Designing a nanobody against a Betaproteobacteria transcriptional regulator

Target sequence: MSQSSESVVTASTSTFEKTLLVVLGEASLEKPLLKLAKLMGALGYTVHDVRGGGSWGTRDALWEADRSIELKFICAPDVAHSMANAIIANYAEHFALSLYLSPVEVLRGHKF

Starting nanobody, numbered sequentially along the chain: QVQLQESGGGLVQAGGSLRLSCAASGSGFVPLNMGWYRQAPGKEREFVATISYSGSTNYADSVKGRFTISRDNAKNTVYLQMNSLKPEDTAVYYCAVETFNILTAEVEYPYWGQGTQVTVSS

Predicted complex (target, then binder):
Amino acid sequence: MSQSSESVVTASTSTFEKTLLVVLGEASLEKPLLKLAKLMGALGYTVHDVRGGGSWGTRDALWEADRSIELKFICAPDVAHSMANAIIANYAEHFALSLYLSPVEVLRGHKF
Amino acid sequence: QVQLQESGGGLVQAGGSLRLSCAASGSGFVPLNMGWYRQAPGKEREFVATISYSGSTNYADSVKGRFTISRDNAKNTVYLQMNSLKPEDTAVYYCAVETFNILTAEVEYPYWGQGTQVTVSS
């Protein structure tokens, strides 16, 4: 007996293409970036406290006063790209951050 | 601070076209929604069109199919292409820009331009 759900897809793939945007940066960026992301159409997010090193705003990546964070957003490709462009254009010159985008397949497309 | 510079208004005959532009200048903000409103003499200001940062658009019913809003995010500029103009389109057109302050994380109330006159003659 099948569950009555919109997510049951039997004729083709049961996945949906979305884009993952990952932002690595100073902990001080959490509040403004989460609010910007929500305003630009992100439906959800994940935040992790992280430690790292190398070229990721090197003087600031693991600095003792400011913790580093990782923000993840999975959303429609156009939303993710718009968010990435806005973050680069307005924050990258003034704050230590790195971003990357990755295509992903999700199993419940309406949740992303 | 944010400053808005509108251009492209003028006098045109019915059936003609005009293209309005509005450039948002300044630093420290992300222009979220940008749009156009208009006010005819003796009437309240009314919505014309809006466009989001990602390009999603919304139009007043009275202009659908005739007007096209677009934006150039590299220049922080919004455009309104107005085709098949009618005398009832005569109004002062105002640019409105909703901003996100990158430092305070606050959405600021829409900034308004000074307005540009569009006059459509019969």
């Amino acid at each position: 007996m099948s569950q009555s759900s919109e997510s049951v897809v039997t004729a083709s793939t049961s996945t949906f293409e979305k884009t993952l945007l990952v932002v690595l940066g100073e902990a001080s960026l959490e509040k403004p970036l989460l609010k910007l992301a929500k305003l630009m159409g992100a439906l959800g997010y994940t935040v992790h406290d992280v430690r790292g090193g190398g070229s990721w705003g090197t003087r600031d990546a693991l600095w003792e006063a400011d913790r580093s964070i990782e923000l993840k957003f999975i959303c429609a490709p156009d939303v993710a790209h718009s968010m990435a462009n806005a973050i680069i254009a307005n924050y990258a010159e003034h704050f230590a951050l790195s971003l990357y985008l990755s295509p992903v397949e999700v199993l419940r497309g309406h949740k992303f | 601070q944010v400053q808005l510079q509108e251009s492209g208004g003028g006098l045109v005959q019915a059936g003609g076209s005009l293209r309005l532009s509005c450039a948002a200048s300044g630093s420290g903000f992300v222009p979220l929604n940008m749009g156009w409103y208009r006010q005819a003499p003796g009437k309240e200001r009314e919505f014309v069109a809006t466009i989001s940062y990602s390009g999603s658009t919304n139009y007043a019913d009275s202009v659908k199919g005739r007007f096209t809003i677009s934006r150039d995010n590299a220049k922080n500029t919004v455009y309104l292409q107005m085709n098949s103009l009618k005398p009832e389109d005569t109004a002062v057109y105002y640019c409105a820009v909703e901003t996100f302050n990158i430092l305070t994380a606050e959405v600021e109330y829409p900034y308004w331009g000074q307005g540009t006159q569009v006059t459509v003659s019969s």

All structures and outcomes here are computed rather than measured, so real binding may differ.

1. What are Y to G at position 53 and I to F at position 102 likely to do to binding? Result: Likely enhance it. In CDR2, glycine gives up tyrosine's packing against target M40, S82 and A86. In CDR3, phenylalanine keeps isoleucine's contacts with target N90 and Y91 and adds L36 and A86. The nanobody shifts, gaining hydrogen bonds from its G28 backbone to target N90 and from its N73 to target D78. Neither change can be credited alone, and both enter the baseline.

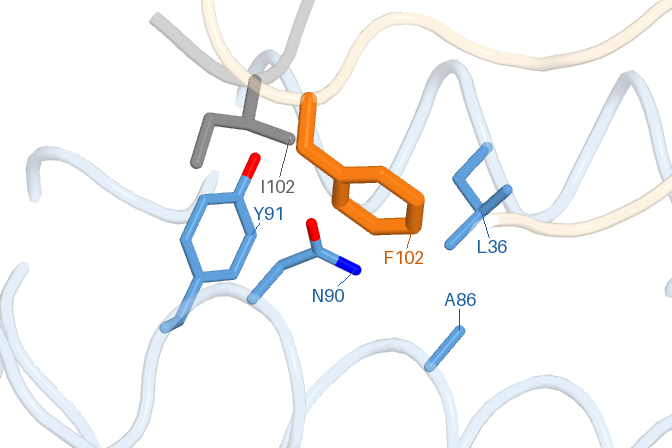
I to F at position 102 near target L36, A86, N90 and Y91, with the old side chain gray, the new one orange and target residues blue. Here and below, any dashes link polar atoms that lie close in one sampled model; the discussion ignores those that don't recur across predictions.

2. Might a variant with G to Y at position 53 and A to L at position 105 be expected to bind more poorly? Result: Yes, much poorer binding is expected. No reliable binding arrangement emerges. A105 in CDR3 sits against target P32, with a backbone hydrogen bond to target K35. Leucine may crowd that spot, though the pairing leaves the cause open.

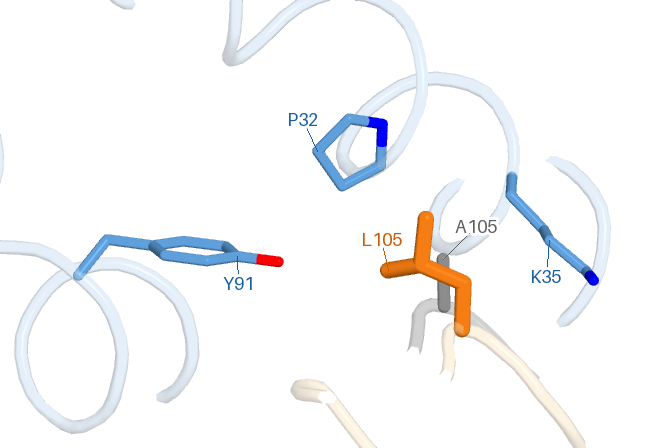
A to L at position 105, with target P32, K35 and Y91.

3. Does G to R at position 28 improve predicted binding? Result: No, it makes it far worse. This CDR1 glycine hydrogen-bonds through its backbone to target N90. With arginine, the model cannot place the nanobody convincingly, perhaps because that close approach needs glycine's small size or flexibility.

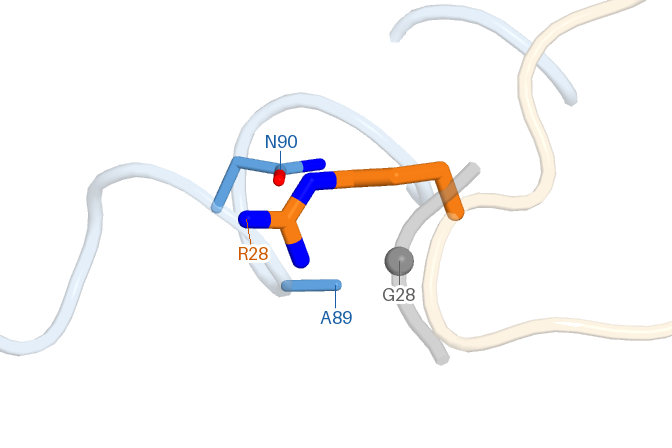
G to R at position 28, overlaid on the baseline pose near target A89 and N90.

4. What's L to W at position 32 likely to do to binding? Result: Likely diminish it sharply. The CDR1 leucine rests on target L39, a simple hydrophobic pairing. Tryptophan is also hydrophobic but leaves the complex poorly defined, suggesting too little room for its double ring.

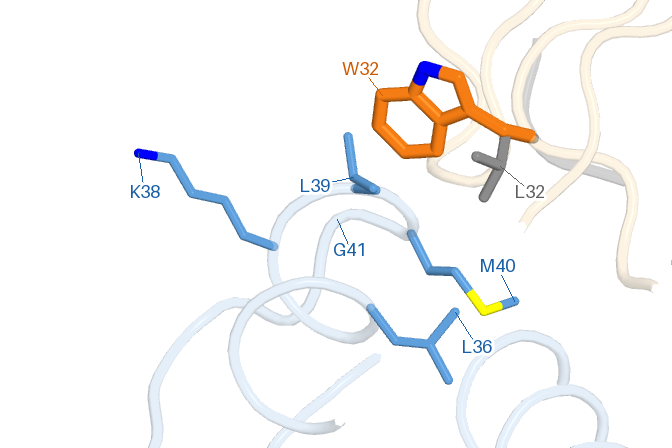
L to W at position 32, overlaid on the baseline pose near target L36, L39 and M40.

5. Might F to W at position 102 be expected to weaken binding? Result: Yes, and by a lot. The phenylalanine fits among target L36, A86, N90 and Y91, while tryptophan yields no dependable complex. The site probably accommodates one ring more easily than two.

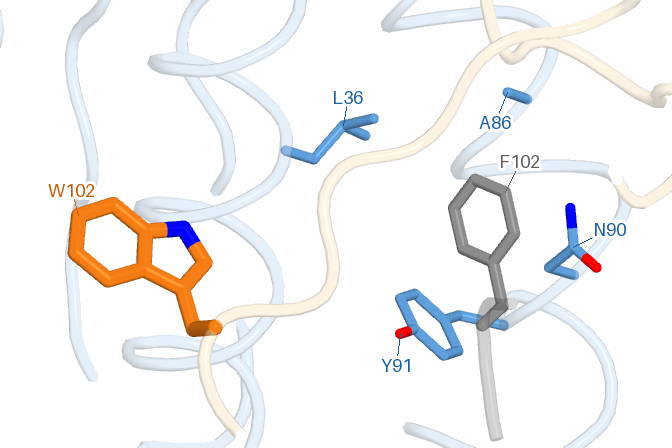
F to W at position 102, overlaid on the baseline pose near target L36, A86, N90 and Y91.

6. Does P to G at position 110 improve predicted binding? Result: Yes. Neither residue at this CDR3 position touches the target consistently, so contacts don't explain the gain. Removing proline's backbone constraint may let the loop settle more comfortably. The change joins the baseline.

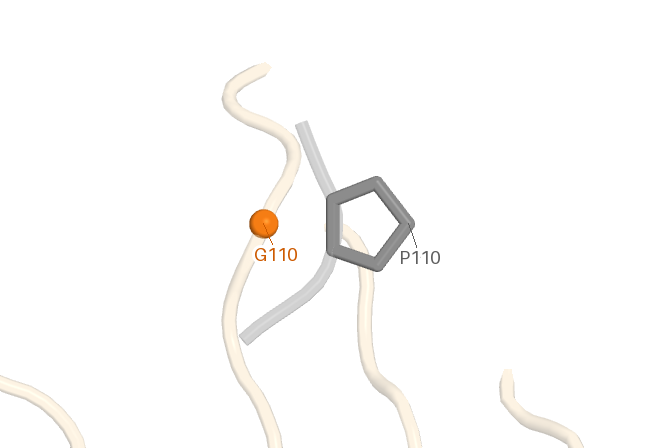
P to G at position 110, with no target residue close enough to show.

7. What's V to D at position 30 likely to do to binding? Result: Likely diminish it greatly. This CDR1 valine lies against target M40, and with aspartate the nanobody finds no convincing fit. Burying a negative charge against a greasy methionine is probably costly.

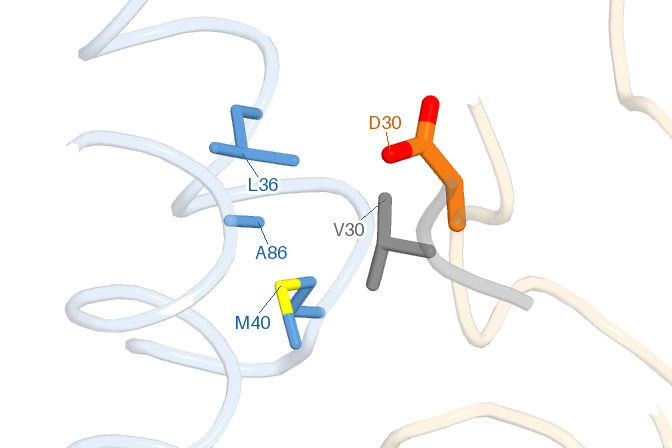
V to D at position 30, overlaid on the baseline pose near target L36, M40 and A86.

8. Might the variant with G to H at position 28 be expected to bind more poorly? Result: Yes, far poorer binding is expected. Histidine only grazes target N90, where glycine made a backbone hydrogen bond, and the nanobody's N73 loses its packing against target D78. As with arginine, adding a side chain seems to spoil the close approach.

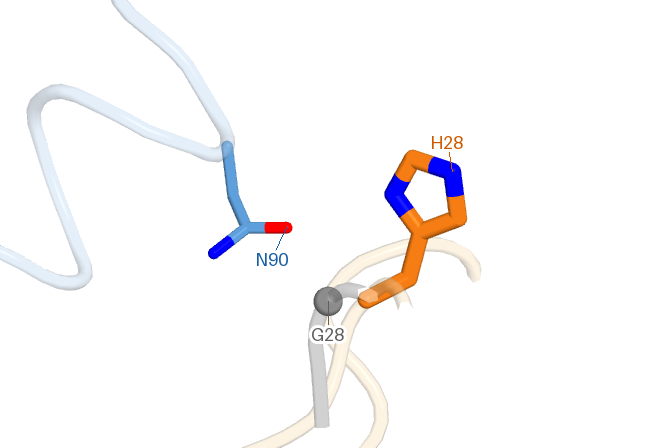
G to H at position 28 near target N90, with the baseline overlaid on the variant's pose.

9. Do V to K at position 30 and F to Y at position 102 improve predicted binding? Result: No, they make it much worse. The model finds no trustworthy arrangement. Lysine brings a charge to where valine met target M40, and tyrosine adds a hydroxyl to the ring beside target L36 and A86. Either could disrupt hydrophobic packing.

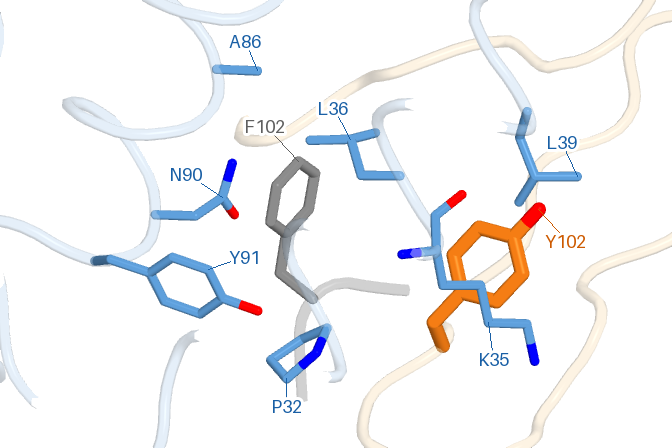
F to Y at position 102, overlaid on the baseline pose near target L36, A86, N90 and Y91.

10. What's G to Y at position 53 likely to do to binding? Result: Likely enhance it. Glycine only brushes target L39, M40 and V79, whereas tyrosine lies against M40 and hydrogen-bonds to S82. The nanobody's V30 and F100 also regain target L36 and P32, respectively, although its N73 loses target D78. Tyrosine returns to the baseline. In hindsight, phenylalanine probably drove variant 1's gain and leucine variant 2's loss, though both lacked G110.

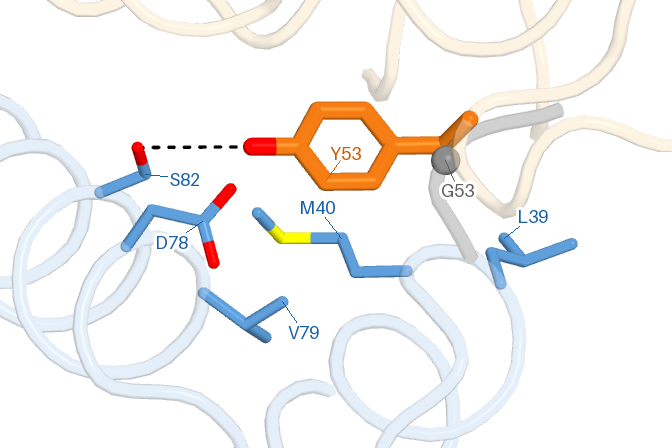
G to Y at position 53, with target L39, M40, D78, V79 and S82.

11. Might S to T at position 54 be expected to weaken binding? Result: No; binding should be similar. The CDR2 serine skims target G41, and threonine lightly touches M40 too, while the nanobody's V107 loses its packing on target L39. This peripheral position seems to contribute little, and the baseline keeps serine.

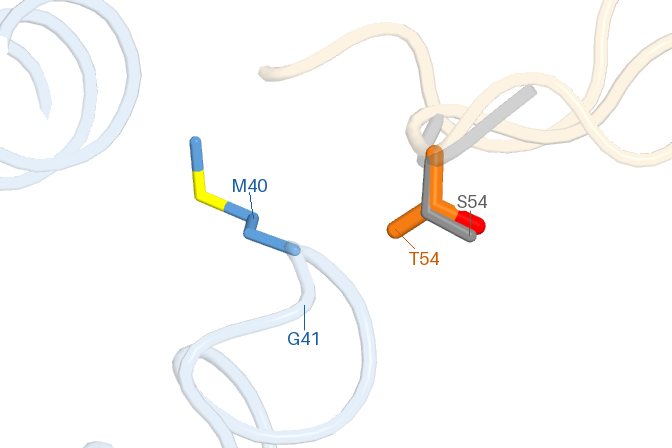
S to T at position 54, with target M40 and G41.

12. Do G to F at position 28 and F to I at position 102 improve predicted binding? Result: No, they make it far worse. F28 reaches target H94 but forfeits the hydrogen bond to target N90. I102 still meets target N90 and Y91, but loses L36, A86 and the backbone hydrogen bond to Y91. The nanobody shifts, and its Y53 no longer hydrogen-bonds to target S82. Both changes may contribute.

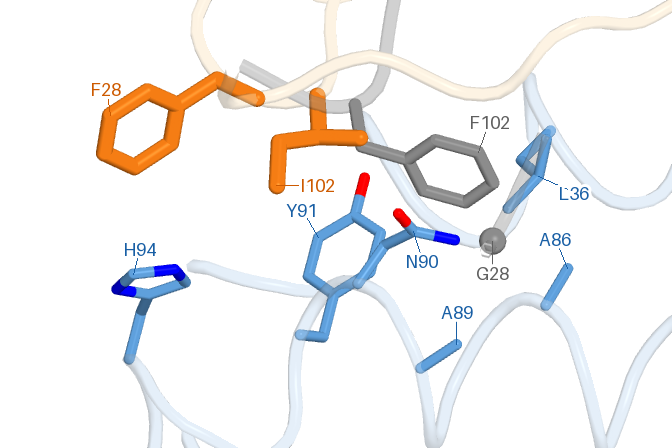
G to F at position 28 and F to I at position 102, with target L36, A86, N90, Y91 and H94.

13. What's Y to D at position 53 likely to do to binding? Result: Likely diminish it severely. Tyrosine's contacts with target M40 and S82 give way to an unresolved complex. Since glycine is tolerated here, losing the ring seems an incomplete explanation. Aspartate's charge may be unwelcome near target M40 and the acidic D78.

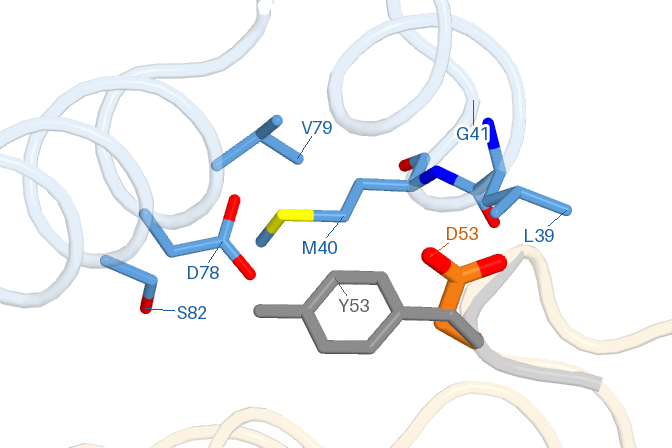
Y to D at position 53, overlaid on the baseline pose near target M40, D78 and S82.

14. Might a variant with Y to R at position 53 and F to Y at position 100 be expected to bind more poorly? Result: Yes, much poorer binding is expected. Arginine keeps target M40 but loses the hydrogen bond to S82. In CDR3, Y100 retains phenylalanine's packing on target K35, L36 and L39, and trades packing on P32 for a hydrogen bond to its backbone. These modest differences don't readily explain so large a drop, and neither change is isolated.

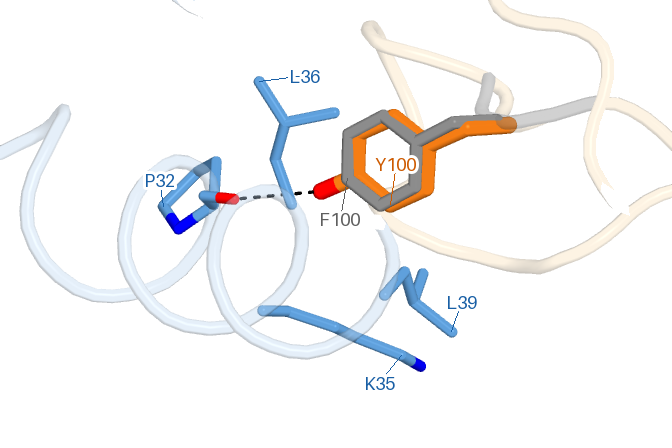
F to Y at position 100, with target P32, K35, L36 and L39.

15. Do N to G at position 33 and S to T at position 54 improve predicted binding? Result: No, they're roughly neutral. Position 33 in CDR1 has no lasting target contact with either residue. Threonine skims target L39 and M40 as well as serine's neighbor G41, while the nanobody's Y53 loses its hydrogen bond to target S82. That bond may therefore be dispensable. The baseline stays.

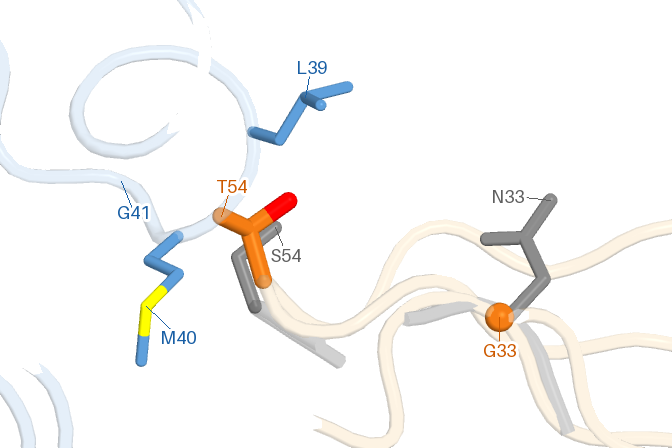
S to T at position 54 and N to G at position 33, with target L39, M40 and G41.

16. What's V to A at position 30 likely to do to binding? Result: Likely diminish it greatly. Valine packs against target L36 and M40, whereas alanine makes only glancing contact with L36 and A86. Together with the charged replacements, this suggests the spot needs both hydrophobicity and enough bulk.

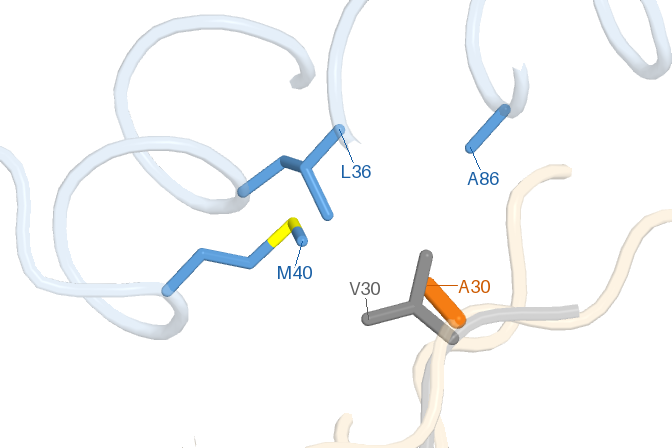
V to A at position 30, with target L36, M40 and A86.

The best design is variant 10: QVQLQESGGGLVQAGGSLRLSCAASGSGFVPLNMGWYRQAPGKEREFVATISYSGSTNYADSVKGRFTISRDNAKNTVYLQMNSLKPEDTAVYYCAVETFNFLTAEVEYGYWGQGTQVTVSS

It differs from the start by I to F at position 102 and P to G at position 110. It is predicted to bind far better, with moderate confidence in the modelled interface.

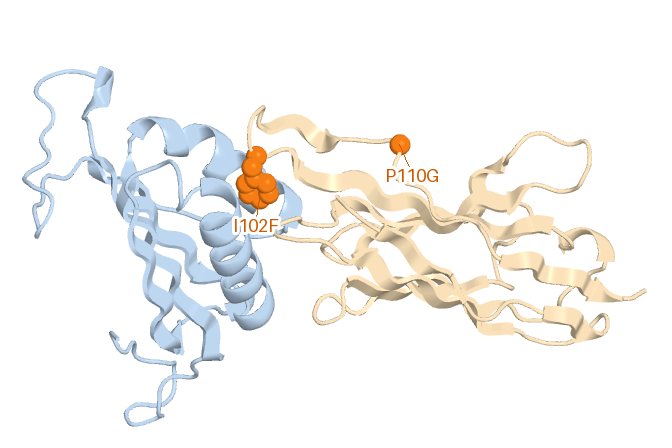
The final complex, with the target pale blue, the nanobody pale orange and side chains that differ from the start as orange spheres.

The predictions favor well-fitted hydrophobic side chains against the target's helices. The nanobody's V30 covers target L36 and M40, its L32 and V107 meet L39, and its F100 spans P32, K35, L36 and L39. Position 102 does best with phenylalanine, reaching target L36, A86, N90 and Y91, and position 53 with tyrosine, beside target M40 and S82.

Polar contacts complete the modelled interface: backbone hydrogen bonds from the nanobody's G28, F102 and A105 to target N90, Y91 and K35, respectively, and a salt bridge from its E106 to K35. Glycine is favored at 28 and, away from the interface, at 110. The predictions argue against charges at 30 or 53, shrinking 30, tryptophan at 32 or 102, bulky side chains at 28 and, less certainly, leucine at 105.